Interviewer: The target is the thiol:disulfide interchange protein DsbA from Pseudomonas syringae pv. tomato: AEPIESGKQYVELTSAVPVAVPGKIEVIELFWYGCPHCYAFEPTINPWVEKLPSDVNFVRIPAMFGGPWDAHGQLFITLDTMGVEHKVHAAVFEAIQKGGKRLTDKNDMADFVATQGVNKDDFLKTFDSFAVKGKIAQYKELAKKYEVTGVPTMIVNGKYRFDLGSAGGPEKTLQVADQLIDKERAAAKAAK

The starting minibinder is: MPDEYIRYPESGKKASDEEMDRELEEHRENFEEYIKENPEVSEVIKEFWEEIYERMKRVYEEIRRERRRRRRR

Folding the sequences together gives this model.
């Protein structure tokens, strides 16, 4: 793989953001269900995520830049809080990207997730919960700390940020991620 | 809230009027390029791109209006 260089394929964040799980290397994908490039990235990133070693903690975070971004962010957070987002992730993307469903109204969301086996009333209750509202605020703060302006955006260990453009495409984005993971793994081993 | 979505990541610096105009143009150009390469894209995606564009316009005008008010004080 091509060697990577700070300021070329990736940038270093101004200030490091602590990882959620101490002892693991954190990889974040900031995404949006309505983003065509995020949708196109799915066939490439999903097999890569499945093969990640156990010392890597992969987390998807919704980018919420207003309007339909926020509606879809709340949809993601609600499903994730219910523990079912992973089961319906592809179906939600397909409904929006190919199926002609906006899914920006909570009742439309509830109707849709019911077709996917998610209890409609539980969805609506969770959607309006303080737990979800708290996560919305948390993720909006993280996006600021990660200095994110677009999606999909990758963050490694709260230190490095890159995207499809800076890396040179979907496959190269994951090669950049692999090299940064190796770099952080080596640094962690050296520090003991 | 709207100011936070326009700032550049490294500095937290708020966008200039020129930078806001460029972002609006880039948004439209990116969409047009995507449609050209993906003619089967759903009407929902086209609607989202337009809604984001219109929201960006409203937010940027609010920012410009507030900047003019501050200068008059």
């Amino acid at each position: 793989a091509e060697p990577i260089e700070s300021g070329k394929q990736y940038v270093e964040l101004t200030s490091a953001v602590p990882v959620a799980v101490p002892g693991k290397i954190e990889v974040i994908e900031l995404f949006w269900y309505g983003c065509p490039h995020c949708y196109a990235f799915e066939p490439t990133i999903n097999p890569w995520v499945e093969k990640l070693p156990s010392d890597v903690n992969f987390v998807r975070i919704p980018a919420m830049f207003g309007g339909p971004w926020d509606a879809h962010g709340q949809l993601f957070i609600t499903l994730d809080t219910m523990g079912v987002e992973h089961k319906v992730h592809a179906a939600v993307f397909e409904a929006i990207q190919k199926g002609g469903k906006r899914l920006t109204d909570k009742n439309d969301m509830a109707d849709f997730v019911a077709t996917q086996g998610v209890n409609k009333d539980d969805f609506l209750k969770t959607f309006d919960s303080f737990a979800v509202k708290g996560k919305i605020a948390q993720y909006k703060e993280l996006a600021k700390k990660y200095e994110v302006t677009g999606v999909p955006t990758m963050i490694v260990n709260g230190k490095y940020r890159f995207d499809l453009g800076s890396a040179g495409g979907p496959e190269k984005t994951l090669q950049v991620a692999d090299q940064l993971i190796d770099k952080e793994r080596a640094a962690a081993k050296a520090a003991k | 809230m709207p100011d936070e979505y326009i700032r550049y990541p490294e500095s937290g610096k708020k966008a200039s009027d020129e930078e806001m105009d460029r972002e609006l143009e880039e948004h439209r150009e990116n969409f047009e390029e995507y449609i050209k390469e993906n003619p089967e894209v759903s009407e929902v995606i086209k609607e989202f791109w337009e809604e984001i564009y219109e929201r960006m316009k409203r937010v940027y005008e609010e920012i410009r209006r507030e900047r003019r008010r501050r200068r008059r004080r």

Designer: All structures and binding effects here are computed predictions, not measurements.

Interviewer: What comes of mutating the binder's E to K at position 10 and E to N at position 51?

Designer: The variant is predicted to bind worse, so the start remains the working design. E10, in helix 1, has no steady contact, while E51, in helix 3, forms a salt bridge with target R102. Losing that pairing may matter, but the variant cannot be placed reliably.

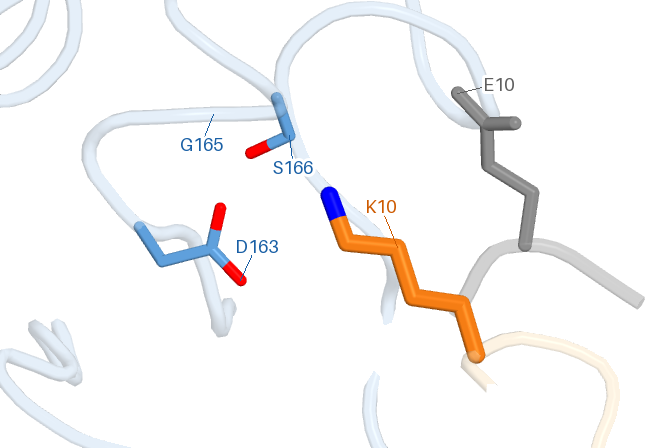
E to K at position 10, old binder overlaid on the new pose, with the old side chain gray, the new orange, and target D163, G165 and S166 blue. Only one of the repeated predictions is pictured each time, with dashes for its possible hydrogen bonds; the text goes by what most predictions agree on, which may be fewer bonds.

Interviewer: And E to G at both positions 4 and 40?

Designer: That is expected to enhance affinity, and both mutations are kept. Neither loop position holds the target steadily before or after, but binder Y5 gains contact with target G150. Glycine's flexibility may help the loops settle.

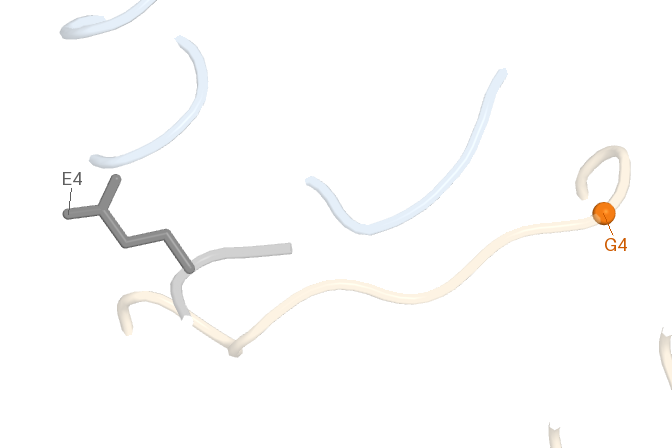
E to G at position 4, old binder overlaid on the new pose.

Interviewer: What about K to D at position 14?

Designer: It is predicted to bind slightly better and joins the working design. Neither side chain at this helix 1 position engages the target, so contacts don't explain the gain.

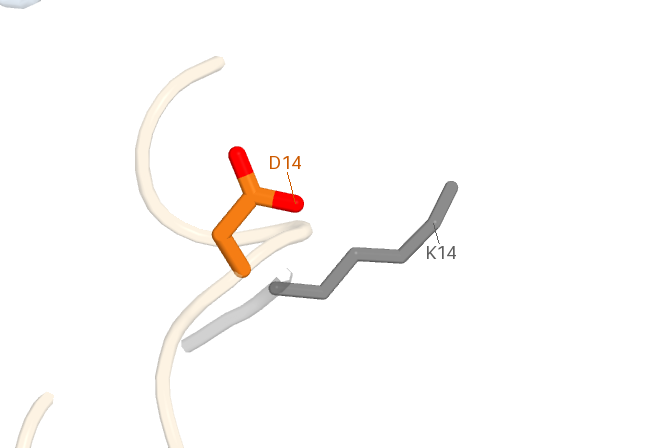
K to D at position 14.

Interviewer: Suppose we combine G to E at position 40 with W to S at position 49?

Designer: The pair is predicted to be deleterious and is dropped. The restored glutamate forms a salt bridge with target K98, which glycine only grazes. In helix 3, however, serine loses tryptophan's contact with target P36, and that lost hydrophobic cover may outweigh the bridge.

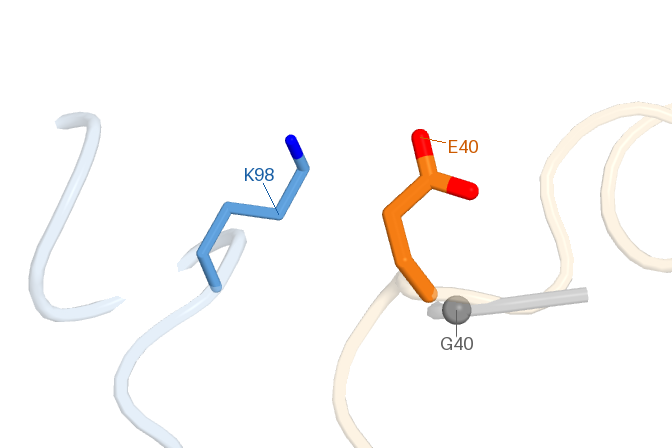
G to E at position 40, with target K98.

Interviewer: How about Y to N at position 8 and I to T at position 45?

Designer: This is a better predicted binder and becomes the working design. Loop residue 8 loses target V148 but keeps F65 and its backbone hydrogen bond with T149. In helix 3, threonine gives up packing against target G34 and I96, stays against P36, and adds a hydrogen bond to Q97. Its hydroxyl may suit that polar neighbour, though either mutation could be responsible.

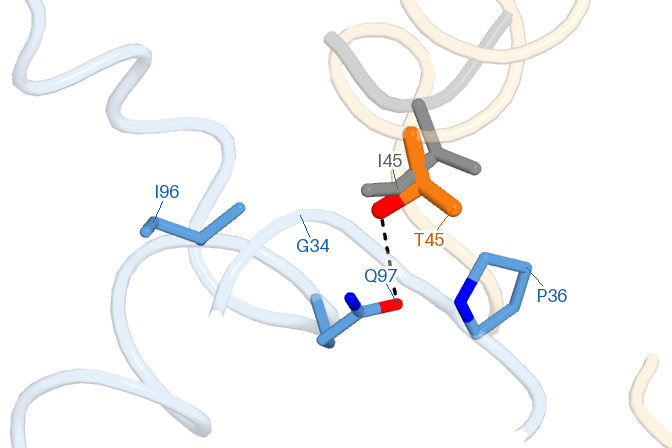
I to T at position 45, with target G34, P36, I96 and Q97.

Interviewer: Y to I at position 34, with F to N at position 48?

Designer: Predicted binding is far worse, so neither stays. Binder Y34, in helix 2, lies against target P36 and H37 and hydrogen-bonds to the P36 backbone. Binder F48, in helix 3, nestles among target residues including W32, P68 and H72. Removing both rings probably strips away important packing, and no reliable pose emerges.

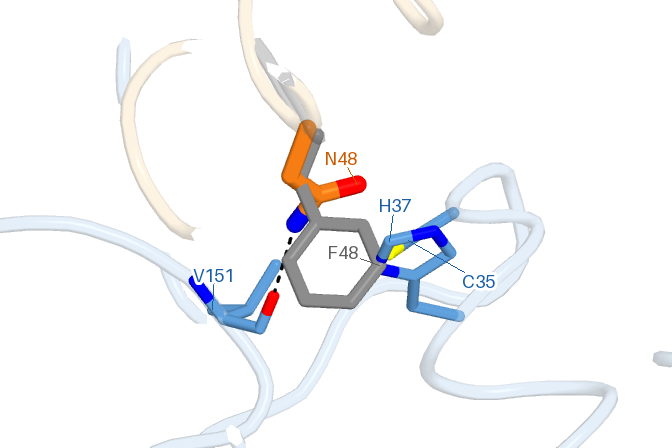
F to N at position 48, old binder overlaid on the new pose, with target C35, H37 and V151.

Interviewer: What follows from F to K at position 31 and I to Q at position 52?

Designer: Together they are predicted to be beneficial, and both carry forward. Position 31, in helix 2, loses contact with target P36. Position 52, in helix 3, trades packing against target W32 and W69 for a hydrogen bond to W69. That bond may repay the lost packing, but its effect isn't isolated.

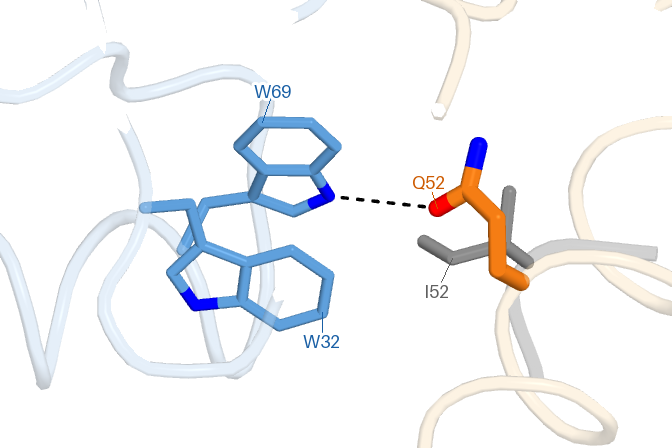
I to Q at position 52, with target W32 and W69.

Interviewer: And F to L at position 48 with W to F at position 49?

Designer: They are predicted to be neutral, leaving the working design unchanged. Leucine retains target W32 and P68 but loses H72, I96, R102 and T104; phenylalanine keeps target P36 but loses H37. Smaller hydrophobic residues seem tolerable here.

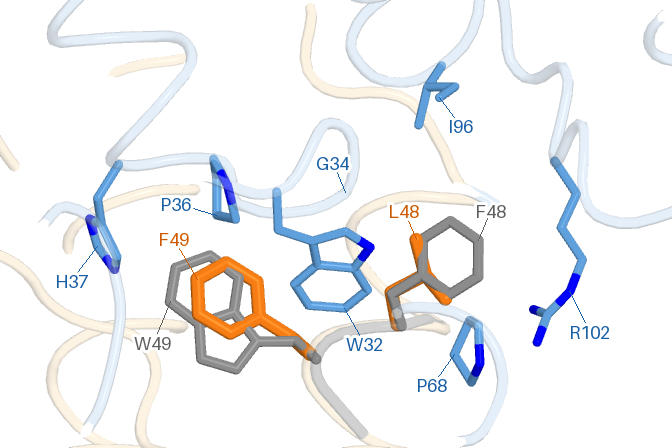
F to L at position 48 and W to F at position 49, with target residues including W32, P36, H37 and P68.

Interviewer: What about F to M at position 48 and R to E at position 55?

Designer: Expected affinity is about the same, and neither is adopted. Methionine still reaches target W32, H72 and R102, plausibly standing in for the ring. Further along helix 3, glutamate loses arginine's hydrogen bond to the target F65 backbone. New contacts from binder P2 and D3 may compensate.

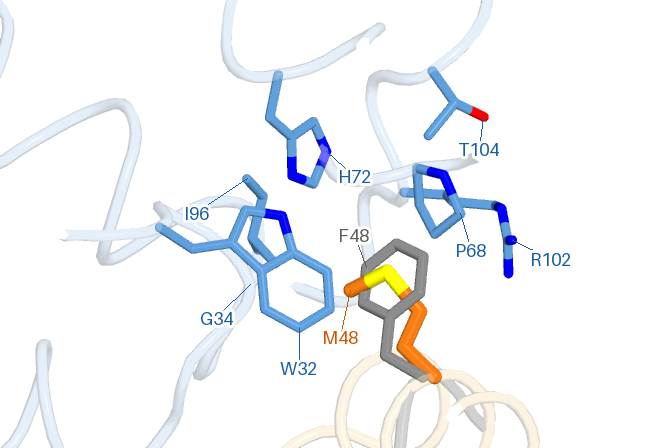
F to M at position 48, with target residues including W32, H72 and R102.

Interviewer: R to Q at position 67, alone?

Designer: It is a far poorer predicted binder and is set aside. Neither side chain at this helix 3 position has a steady target contact. The binder shifts and its Y5 loses hydrogen bonds to target T149 and G150, but local contacts don't explain why.

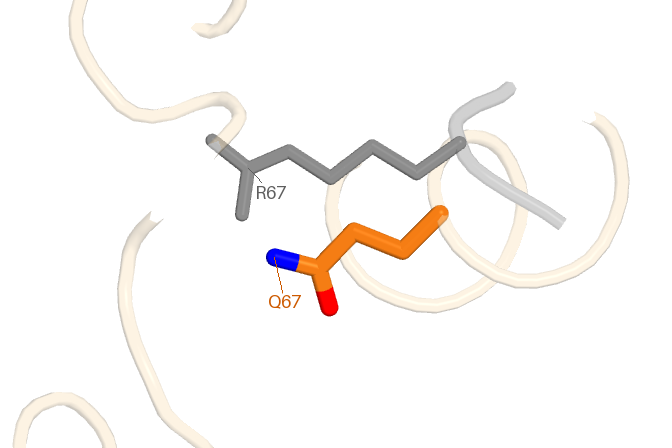
R to Q at position 67.

Interviewer: How do N to T at position 8 and V to E at position 41 fare?

Designer: They are expected to reduce affinity sharply and are discarded. Binder N8 rests against target F65 and T149, while V41, in another loop, only brushes target Q97 and K98. The variant's placement is uncertain, so the cause stays unclear.

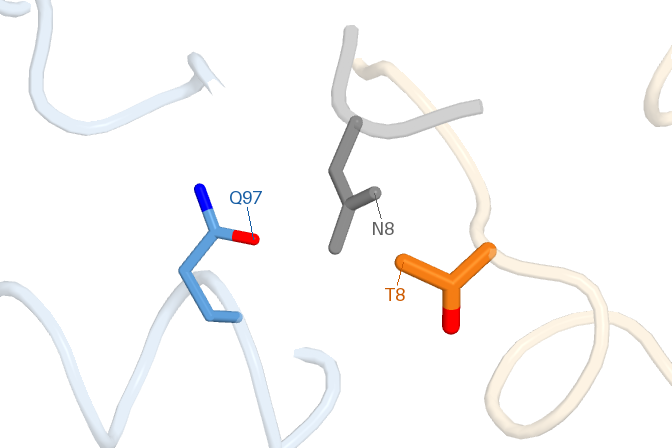
N to T at position 8, old binder overlaid on the new pose, with target Q97.

Interviewer: And I to W at position 6 with F to D at position 48?

Designer: That variant is predicted to bind far worse, so the working design stands. Binder I6, in a loop, fits against target W32, C35, P36 and W69. Tryptophan may crowd that spot, and aspartate would bring charge into the ring's largely nonpolar site. Without a dependable pose, both remain inferences.

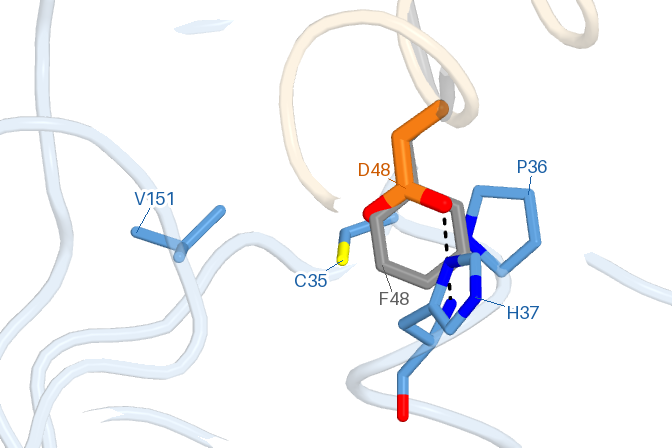
F to D at position 48, old binder overlaid on the new pose, with target C35, P36, H37 and V151.

Interviewer: What of I to D at position 6 and E to Y at position 47?

Designer: The combination is predicted to be strongly deleterious and isn't kept. Aspartate preserves the backbone hydrogen bond with target V151 but loses W32 and P36. In helix 3, tyrosine touches target R102 without glutamate's salt bridge, and binder E51 loses its bridge too. Lost packing, lost charge pairing or both could be responsible.

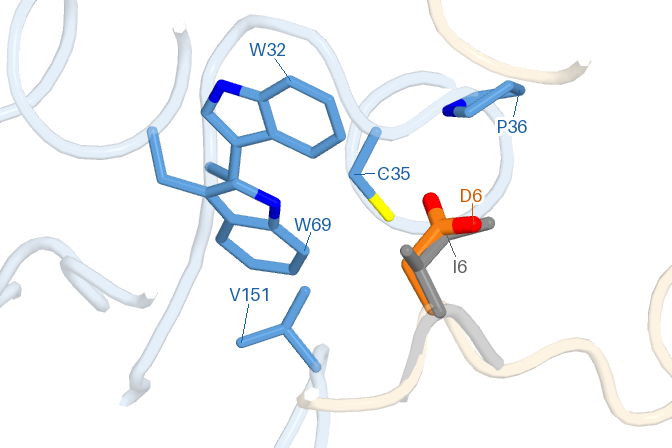
I to D at position 6, with target W32, C35, P36, W69 and V151.

Interviewer: E to W at position 51, with R to L at position 55?

Designer: Expected affinity falls greatly, and both are rejected. Tryptophan lies along target G66 through W69, replacing the salt bridge to R102, and leucine loses the hydrogen bond to target F65. The binder also shifts. Since another variant tolerates losing R55, position 51 is the likelier cause, though unproven.

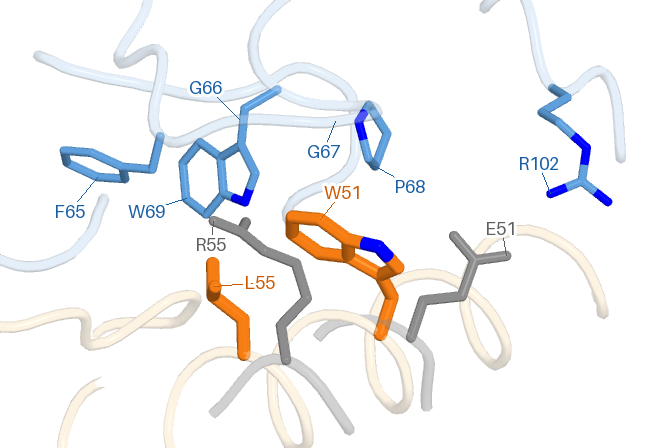
E to W at position 51 and R to L at position 55, with target F65 through W69 and R102.

Interviewer: Which design is best overall?

Designer: The working design carrying G4, N8, D14, K31, G40, T45 and Q52 is predicted to bind far better than the start, with a confidently modelled interface: MPDGYIRNPESGKDASDEEMDRELEEHRENKEEYIKENPGVSEVTKEFWEEQYERMKRVYEEIRRERRRRRRR

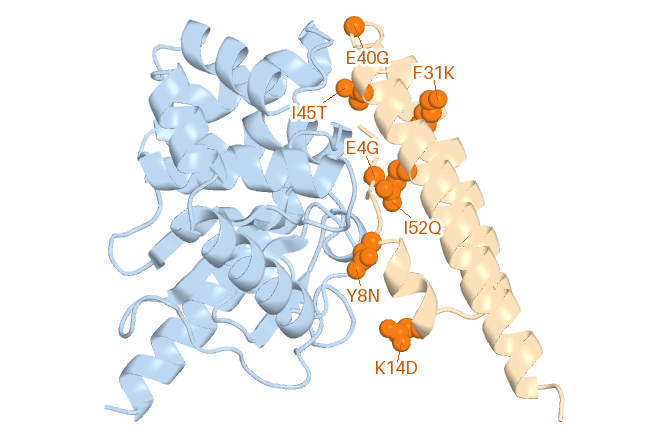
The final complex, target pale blue and binder pale orange, with mutated side chains as orange spheres.

Interviewer: What does this target want from a binder?

Designer: The predictions favor a loop in which binder Y5, I6 and N8 hydrogen-bond along target T149 to V151, with a moderately sized hydrophobic residue at 6. They favor aromatics at binder 34 and 49 against target P36, and a hydrophobic residue at 48 against target W32. Around these, binder T45 and Q52 offer hydrogen bonds to target Q97 and W69, while glutamates at 47 and 51 pair with target R102.

They argue against aspartate or tryptophan at binder 6, small polar residues at 48 or 49, and replacing E51, although that evidence comes from paired mutations. They also favor keeping binder N8 and V41 together, and R67 despite its lack of steady contact.